Side-chain swaps in a minibinder designed against ribonuclease P protein

The target was the ribonuclease P protein component from the Patescibacteria group.

Target sequence: MLPKENRLRLDKDIKTLFAKGKGVFGVICGIKYRSNHLSVSRFAVVVGIKVSKKAVVRNRLRRQIRAMLRQELEHFRPGYDLMILVRPAAVNQTRDEIQTDLLKNLKKTPVL

Starting binder sequence: QYEKEVKRLKRRAKRLAKFPFDGPEELIKKIEKKIKGKDAEKAGDIIVDLMVDYLVEKMGLSPEDAELLADYVLTQ

The predicted pose of the binder on its target:
Amino acid sequence: MLPKENRLRLDKDIKTLFAKGKGVFGVICGIKYRSNHLSVSRFAVVVGIKVSKKAVVRNRLRRQIRAMLRQELEHFRPGYDLMILVRPAAVNQTRDEIQTDLLKNLKKTPVL
Amino acid sequence: QYEKEVKRLKRRAKRLAKFPFDGPEELIKKIEKKIKGKDAEKAGDIIVDLMVDYLVEKMGLSPEDAELLADYVLTQ
């Protein structure tokens, strides 16, 4: 689970990220990111109903991705807000496949 | 494989550049109302879902095409 300081929490901040963030394409997970002028980087994991109509599946994906972010936390540079956009393809992928795609795409952002 | 479909959908998405927040005012107003006071992750889920709904209901895309286009637009 991510520490509270690394969680993107406010509706206004996610709205700004959608509106003004830079995108990184991902087959399994896409990313939007933006500078935040804080001493930490903050993350949100977005899993819309289009990924799965089953809440248990969506919550599992959120937990998996949060754990992957937690594992890499010491390597993240500060000062960025990021949104991990889970795509429908994620449902049929193993944990390792999701992690590989996520890390590959995070390395395309300034946070790594 | 989907290159032709994505190219066609991108042409239709031209009017939705920087979607959803430079998009149709009716969608923006609905998003604002629905996300007020929500935490960021729930608000994000709502925004994506409303984008897909708009593409289906107002742009006439199939649910599958709407999901494809929304994913593509959001990750550009």

All structures and binding outcomes described here were predicted computationally, and none was measured in an experiment.

1. The first variant applied K36I/K38M/V48E to the starting design, which served as the baseline. The binder's loop residues Lys36 and Lys38 only grazed target Asp11 (Lys38 also Arg9), while its Val48, in helix 3, rested against target Phe18. Carrying these swaps, the design was predicted to be a far weaker binder than the baseline. It could not be placed reliably on the target. Pressing a carboxylate against an aromatic ring was a plausible cause, although the loop swaps may have contributed.

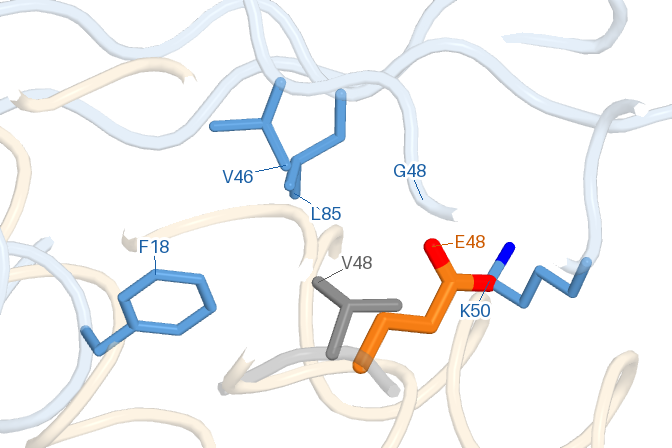
V48E laid onto the baseline pose near target Phe18, Val46 and Leu85, with the old side chain gray, the new one orange and the target's residues blue. In every panel, a dashed line is a polar contact in that particular model; the text counts only contacts that most of the models share.

2. The swap E41D shortened an acid in the binder's helix 3. Glu41 lay against target Ala44 and Val45, hydrogen-bonded to the Val45 backbone and formed a salt bridge with Arg66. With E41D in place, the binder underperformed the baseline in the prediction. No dependable pose emerged. Aspartate retains the charge but is one methylene shorter, so reach probably mattered here.

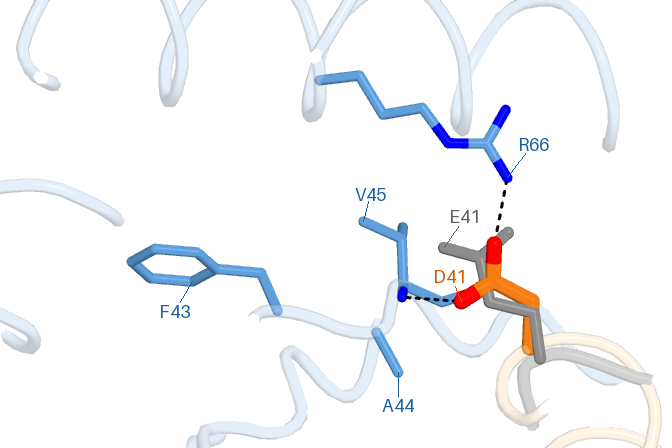
E41D beside target Ala44, Val45 and Arg66.

3. E41M replaced the same binder glutamate, the partner of target Val45 and Arg66, with an uncharged residue of similar length. Relative to the baseline, the predicted affinity was greatly lowered. The binding mode was again uncertain. Methionine cannot form the salt bridge and is a poor hydrogen-bond acceptor, which suggested that the site needed a carboxylate as well as length.

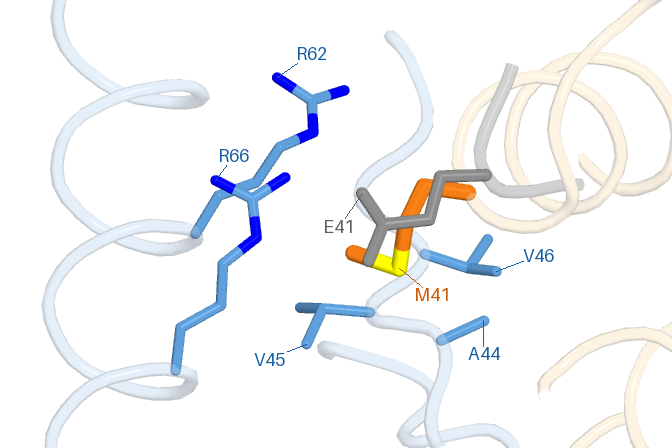
E41M laid onto the baseline pose near target Val45, Arg62 and Arg66.

4. D71S altered helix 4 of the binder, where Asp71 lay against target Arg87 and formed a salt bridge with it. Predicted binding after D71S was much stronger, and this variant became the baseline. Ser71 stayed against Arg87 through a hydrogen bond, while binder Glu67 left target Lys50 and took over the salt bridge. Binder Pro20 and Asp45 gained contacts with target Phe18 and Gly48, and binder Glu32 and Ile35 lost packing against target Lys15 and Asp11, respectively. A small neutral residue may have let the arginine pair with Glu67 without crowding two acids one turn apart.

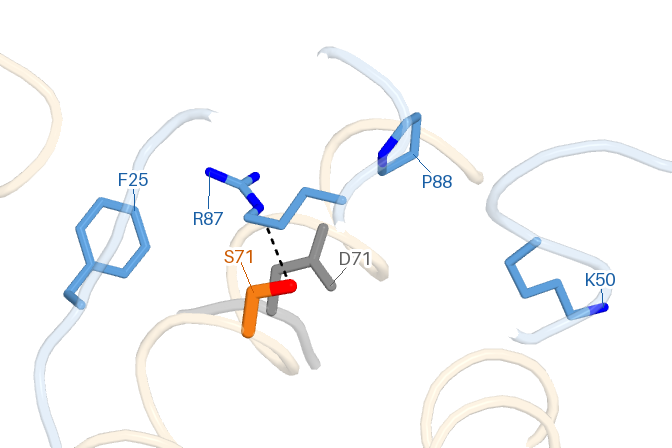
D71S among target Phe25, Lys50, Arg87 and Pro88.

5. G37S/E41K/T75S changed three binder sites. Gly37 made a backbone hydrogen bond to target Asp11, and Glu41 held target Val45 and Arg66. Thr75, at the end of helix 4, covered target Gly23, Val24, Phe25 and Gly30 and shared a backbone hydrogen bond with Val24. Carrying the three swaps, the design was expected to bind far more weakly than the baseline. The model found no convincing arrangement of the complex. A lysine facing Arg66 would turn attraction into repulsion, but its effect was not separated from that of the serines.

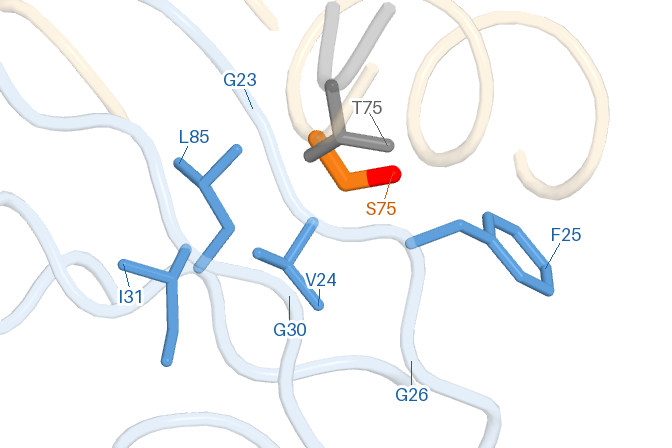
T75S laid onto the baseline pose near target Gly23, Val24, Phe25 and Gly30.

6. A40Y enlarged a residue near the start of the binder's helix 3. Ala40 nestled against target Leu8 and Arg9, with a backbone-to-backbone hydrogen bond to Arg9. With A40Y in place, the binder fell far short of the baseline in predicted binding. Tyr40 touched target Arg9, Leu10 and Ile14, but the hydrogen bond disappeared and the pose shifted. Binder Pro20 and Phe21 lost target Phe18, and binder Tyr2 lost target Phe25. The ring was probably too bulky to let the two backbones meet.

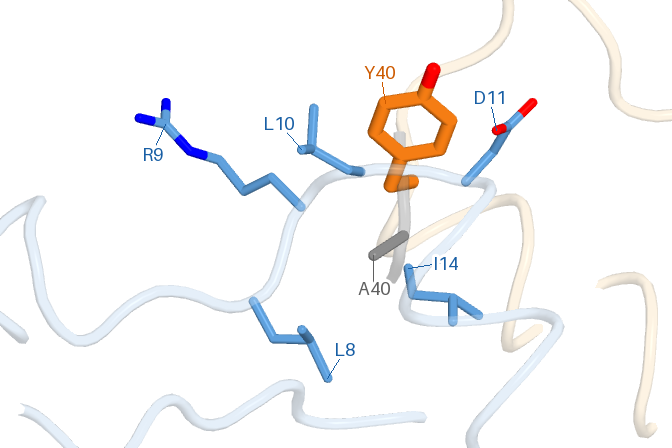
A40Y beside target Leu8, Arg9, Leu10 and Ile14.

7. E41S put a small hydroxyl side chain in place of the binder glutamate that reached target Ala44, Val45 and Arg66. The computed affinity dropped steeply relative to the baseline. No pose could be assigned with confidence. Serine has neither the length nor the charge of glutamate, so the result agreed with the inference that both were needed.

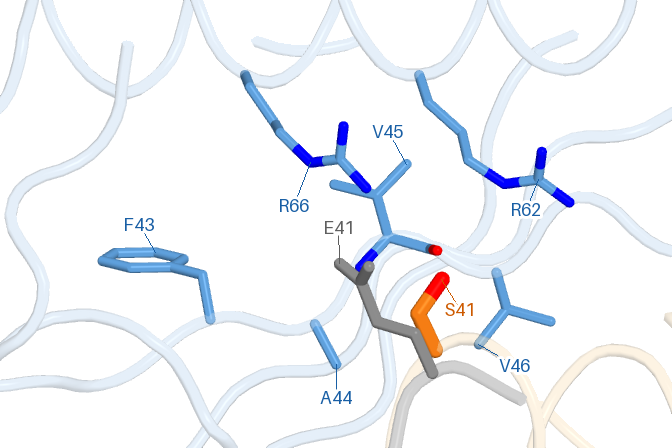
E41S laid onto the baseline pose near target Ala44, Val45 and Arg66.

8. L74K introduced a charge into the binder's helix 4. Leu74 sat against target Phe18 and Leu85, and its backbone hydrogen-bonded to target Lys32. Predicted binding after L74K was much weaker. The variant had no well-defined position on the target. Lysine probably suited this site poorly because its charge would lie on a nonpolar patch, close to the like charge of Lys32.

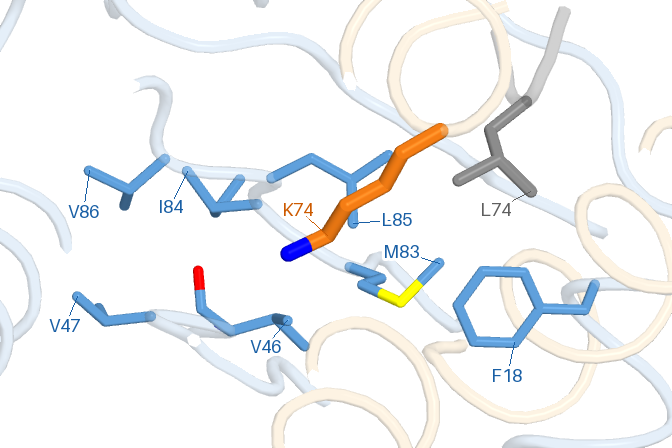
L74K laid onto the baseline pose near target Phe18, Met83 and Leu85.

9. G37S/K38L changed the loop preceding the binder's helix 3. Gly37 hydrogen-bonded to target Asp11 through its backbone, and Lys38 brushed the same residue. Carrying this pair, the design was probably a far weaker binder than the baseline, according to the model. Its docking was unresolved. The loop may require a backbone conformation that glycine adopts most easily, though the loss of the lysine could also have been responsible.

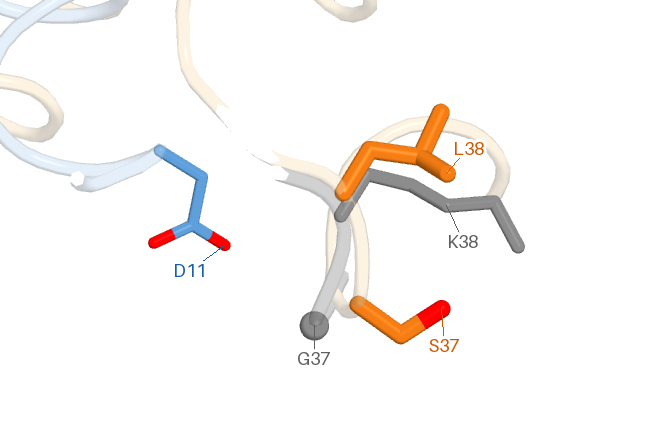
G37S/K38L laid onto the baseline pose near target Asp11.

10. G37A/A40Q/A43S enlarged three small binder residues. Gly37 and Ala40 made backbone hydrogen bonds to target Asp11 and Arg9, respectively, with Ala40 also against Leu8, while Ala43 lightly touched target Asp11 and Ile14. With these swaps in place, the binder was predicted to underperform the baseline by a wide margin. None of the new residues kept a steady contact. The pose moved, separating binder Tyr2, Pro20 and Phe21 from target Phe25, Phe18 and Lys15, respectively. This corner seemed to have little spare room, although no single swap could be blamed.

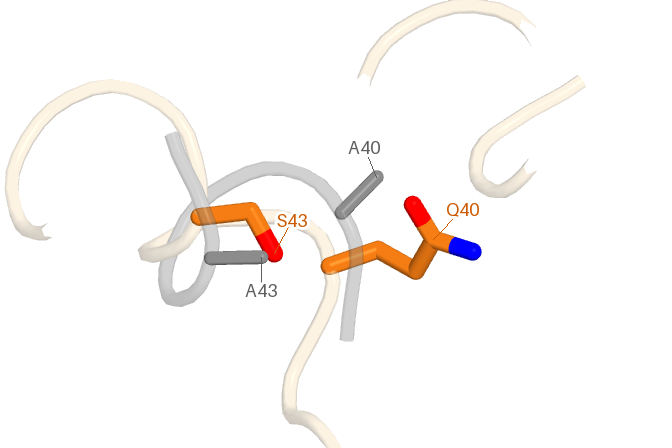
A40Q and A43S, with the old binder laid onto the new pose and no target residue close enough to be drawn.

11. I47P/L74M changed two binder residues that leaned on target Phe18: Ile47 in helix 3, and Leu74, which also met target Leu85 and Lys32. Relative to the baseline, the modelled affinity was sharply lowered. The prediction yielded no trustworthy pose. Proline cannot donate a backbone hydrogen bond and may have distorted helix 3, so the result said little about methionine at position 74.

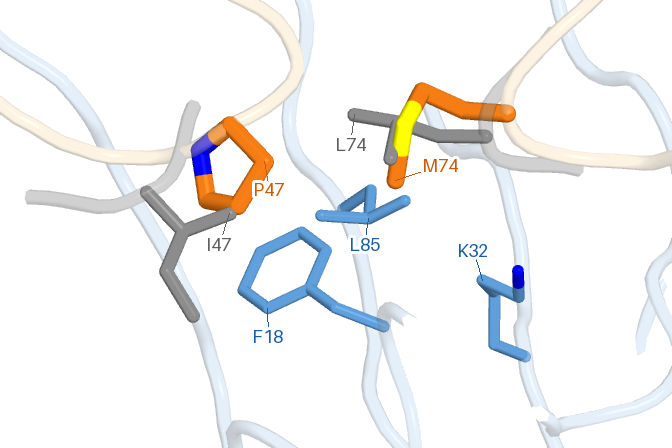
I47P/L74M near target Phe18, Lys32 and Leu85.

12. F21R/L74Y approached the same patch from two sides. The binder's loop residue Phe21 covered target Lys15, Phe18 and Ala19, and its Leu74 contacted target Phe18, Leu85 and Lys32. Binding after these swaps was predicted to be weaker. Tyr74 kept the leucine's contacts, whereas Arg21 merely skimmed target Lys20. Binder Ala40 and Val48 gained target Leu10 and Val46, while binder Asp45 and Thr75 lost target Gly48 and Gly30. Removing the aromatic cover at position 21 was the likelier cause, though it was not tested alone.

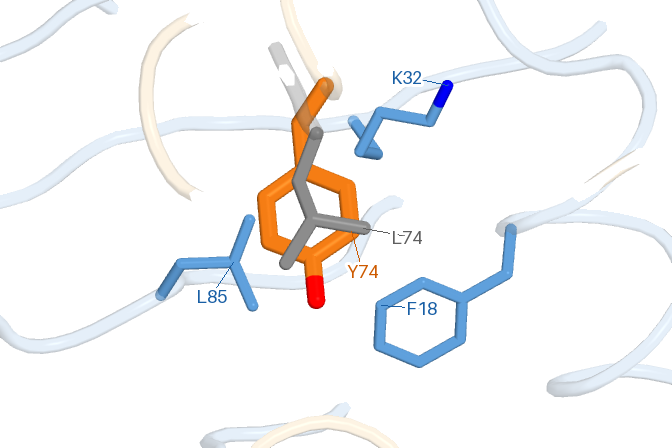
L74Y beside target Phe18, Lys32 and Leu85.

13. I35M/L74I exchanged two hydrophobic binder residues for others. Ile35, in helix 2, touched target Lys15, and Leu74 met target Phe18, Leu85 and Lys32. Carrying I35M/L74I, the design was predicted to be a stronger binder, and it became the baseline. Met35 reached target Asp11 as well as Lys15, and Ile74 preserved the leucine's contacts. Binder Asp45 lost target Gly48, and binder Asp53 lost a salt bridge to target Lys50. The longer methionine may have fitted the target helix more closely, but the gain belonged to the pair.

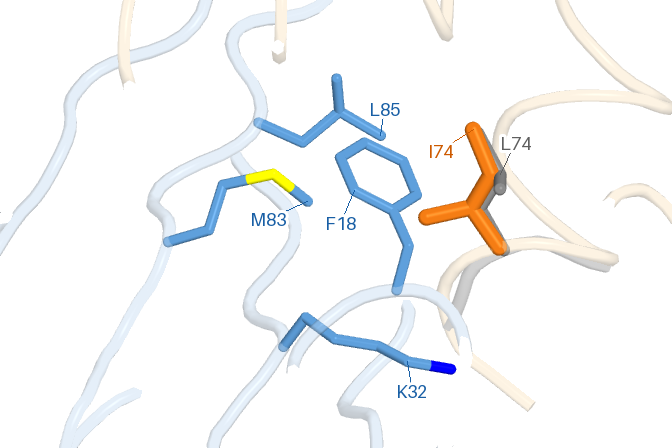
L74I among target Phe18, Lys32, Met83 and Leu85.

14. D39W placed a large aromatic residue in the binder's loop, where Asp39 had only marginal contact with target Arg9. With D39W in place, the binder did far worse than the baseline in the prediction. It adopted no reliable pose. So slight a contact did not explain the loss. An aspartate just before a helix often caps it, so the swap may have disturbed the start of helix 3.

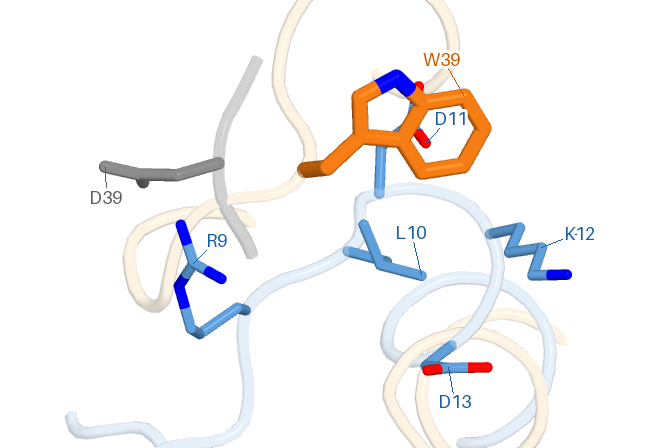
D39W laid onto the baseline pose near target Arg9, Leu10 and Asp11.

15. A40Y/P63M combined the earlier tyrosine swap with one in the binder's helix 4. Ala40 fitted against target Leu8, Arg9 and Ile14 and hydrogen-bonded to the Arg9 backbone, while Pro63 scarcely reached target Lys50. The expected affinity was greatly reduced relative to the baseline. Met63 now lay against Lys50, and binder Asp45 and Asp53 regained target Gly48 and Lys50. However, Tyr40 sat on target Leu10 and Asp11, the backbone hydrogen bonds of binder positions 37 and 40 were gone, and binder Tyr2 and Phe21 lost target Phe25 and Lys15. As with A40Y alone, bulk at position 40 was the probable cause.

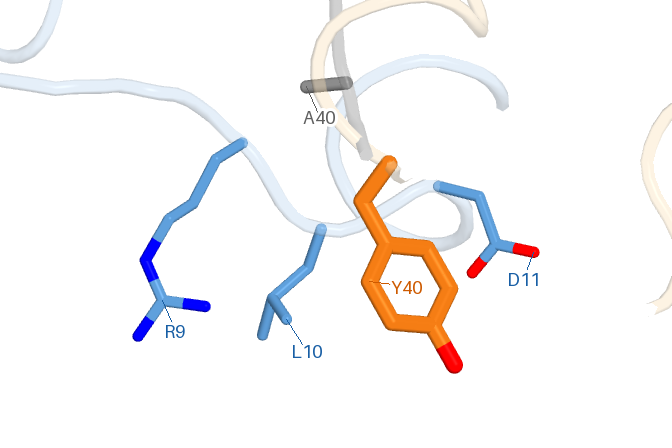
A40Y near target Arg9, Leu10 and Asp11, with the old binder laid onto the new pose.

16. I47F/V48G/E67S changed three contacting binder residues. Ile47 and Val48 both pressed on target Phe18, with Val48 also on Leu85, and Glu67 formed a salt bridge with target Arg87 while touching Pro88. Predicted binding after these swaps was far weaker. The complex had no credible geometry. Glycine would remove packing and loosen the helix, phenylalanine might crowd Phe18, and serine would forfeit the salt bridge; any of these could have contributed.

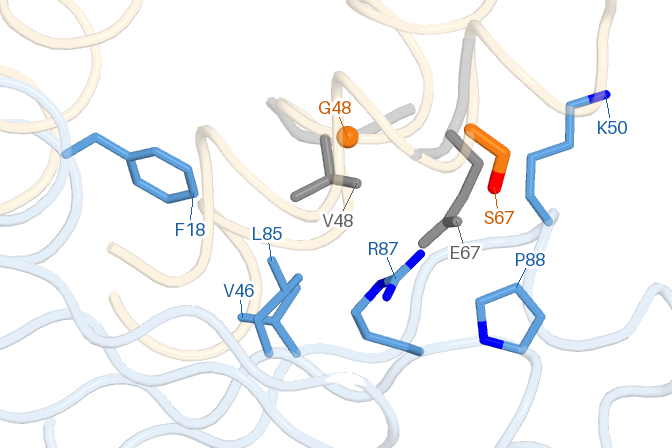
V48G/E67S laid onto the baseline pose near target Phe18, Leu85, Arg87 and Pro88.

17. F19L/I28V/V73I altered a loop, helix 2 and helix 4 of the binder, at positions with no steady target contact. Carrying these swaps, the design was expected to bind more strongly, and it became the baseline. The new residues likewise made no lasting contact. Binder Glu67 regained target Lys50, binder Tyr2 lost target Phe25, and binder Ser71 lost its hydrogen bond to target Arg87. These contacts did not account for the gain, which may have come from packing within the binder.

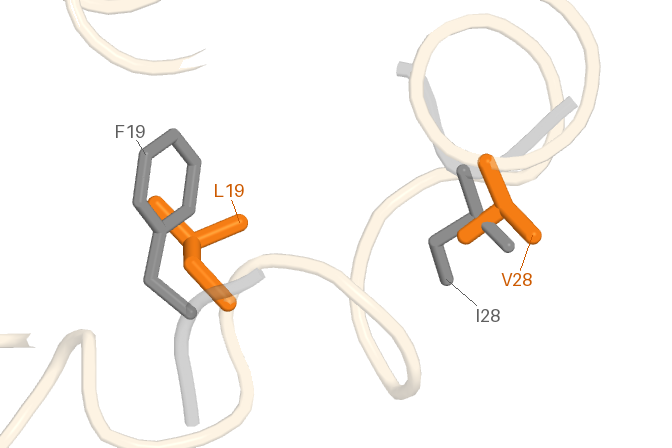
F19L and I28V, with no target residue close enough to be drawn.

18. D45T removed an acid from the binder's helix 3. Asp45 hydrogen-bonded to the backbone of target Val47 and formed a salt bridge with Arg62. With D45T in place, the binder roughly matched the baseline in predicted binding, and the swap was not kept. Thr45 made only glancing contact with target Val46, Val47, Gly48 and Arg62. The aspartate's bonds apparently added little net benefit, perhaps because they barely repaid the cost of shedding water.

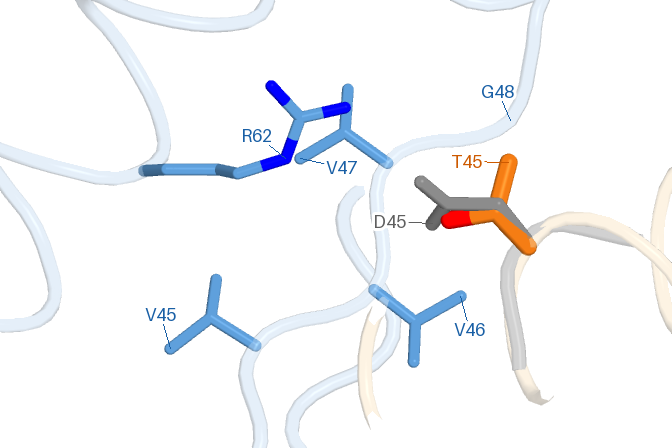
D45T beside target Val46, Val47, Gly48 and Arg62.

19. K36L/D45E/V52I changed binder Lys36, which grazed target Asp11, Asp45, which held target Val47 and Arg62, and Val52, which rested on target Lys50 from helix 3. Relative to the baseline, the predicted affinity fell markedly. Leu36 and Ile52 had no steady contacts, Glu45 paired with target Lys53 instead, and binder Asp49 lost its packing against target Ile49. Since threonine had been tolerated at position 45, losing the aspartate's bonds was an unlikely explanation by itself. The longer glutamate or either accompanying swap may have displaced the helix.

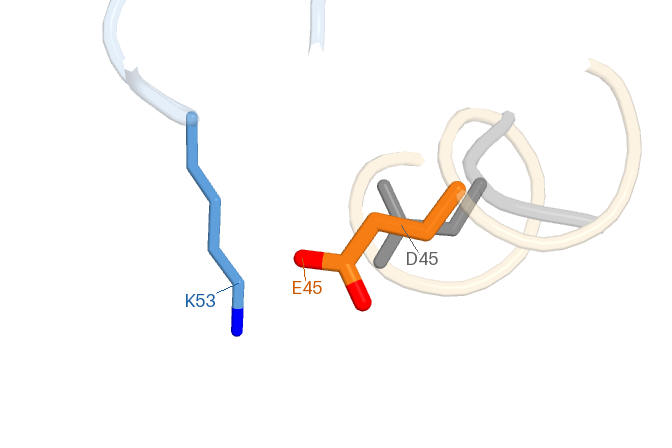
D45E near target Lys53, with the old binder laid onto the new pose.

The best design overall was variant 17, which carried F19L/I28V/I35M/D71S/V73I/L74I. It was predicted to bind far better than the starting design, with a confidently modelled interface.

Final binder sequence: QYEKEVKRLKRRAKRLAKLPFDGPEELVKKIEKKMKGKDAEKAGDIIVDLMVDYLVEKMGLSPEDAELLASYIITQ

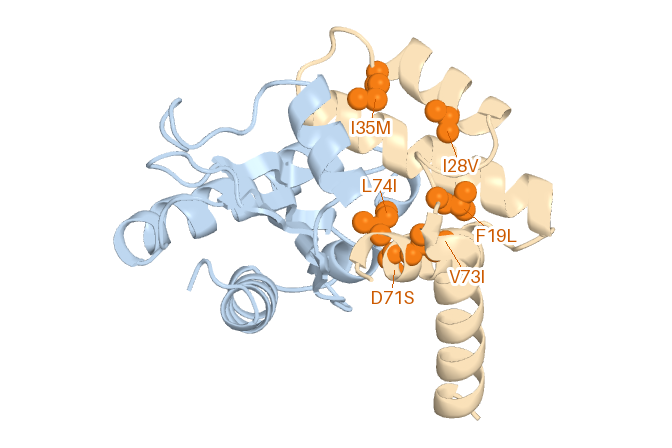
The whole final complex, with the target pale blue, the binder pale orange and the side chains that differ from the start shown as orange spheres.

For this target, the predictions favored a nonpolar center, with binder Phe21, Ile47, Val48 and Ile74 around target Phe18, the last two also meeting Leu85. Alongside it, binder Met35 lay against target Asp11 and Lys15, and binder Thr75 covered the target strand around Val24. The clearest polar requirement was glutamate at binder position 41, facing target Arg66 and the Val45 backbone, where every replacement fared worse. Near target Arg87, the preferred arrangement was a small, neutral Ser71 with Glu67 supplying the salt bridge. At target Arg9 and Asp11, the predictions favored a small Ala40 and retention of the binder's loop, including Gly37 and Asp39, although the glycine was never swapped alone. They disfavored bulk at positions 39 and 40, charge on the Phe18 patch and, less certainly, proline or glycine within helix 3. Not every salt bridge was worth preserving: the binder's Asp45 could give way to threonine, and replacing its Asp71 brought the largest predicted gain.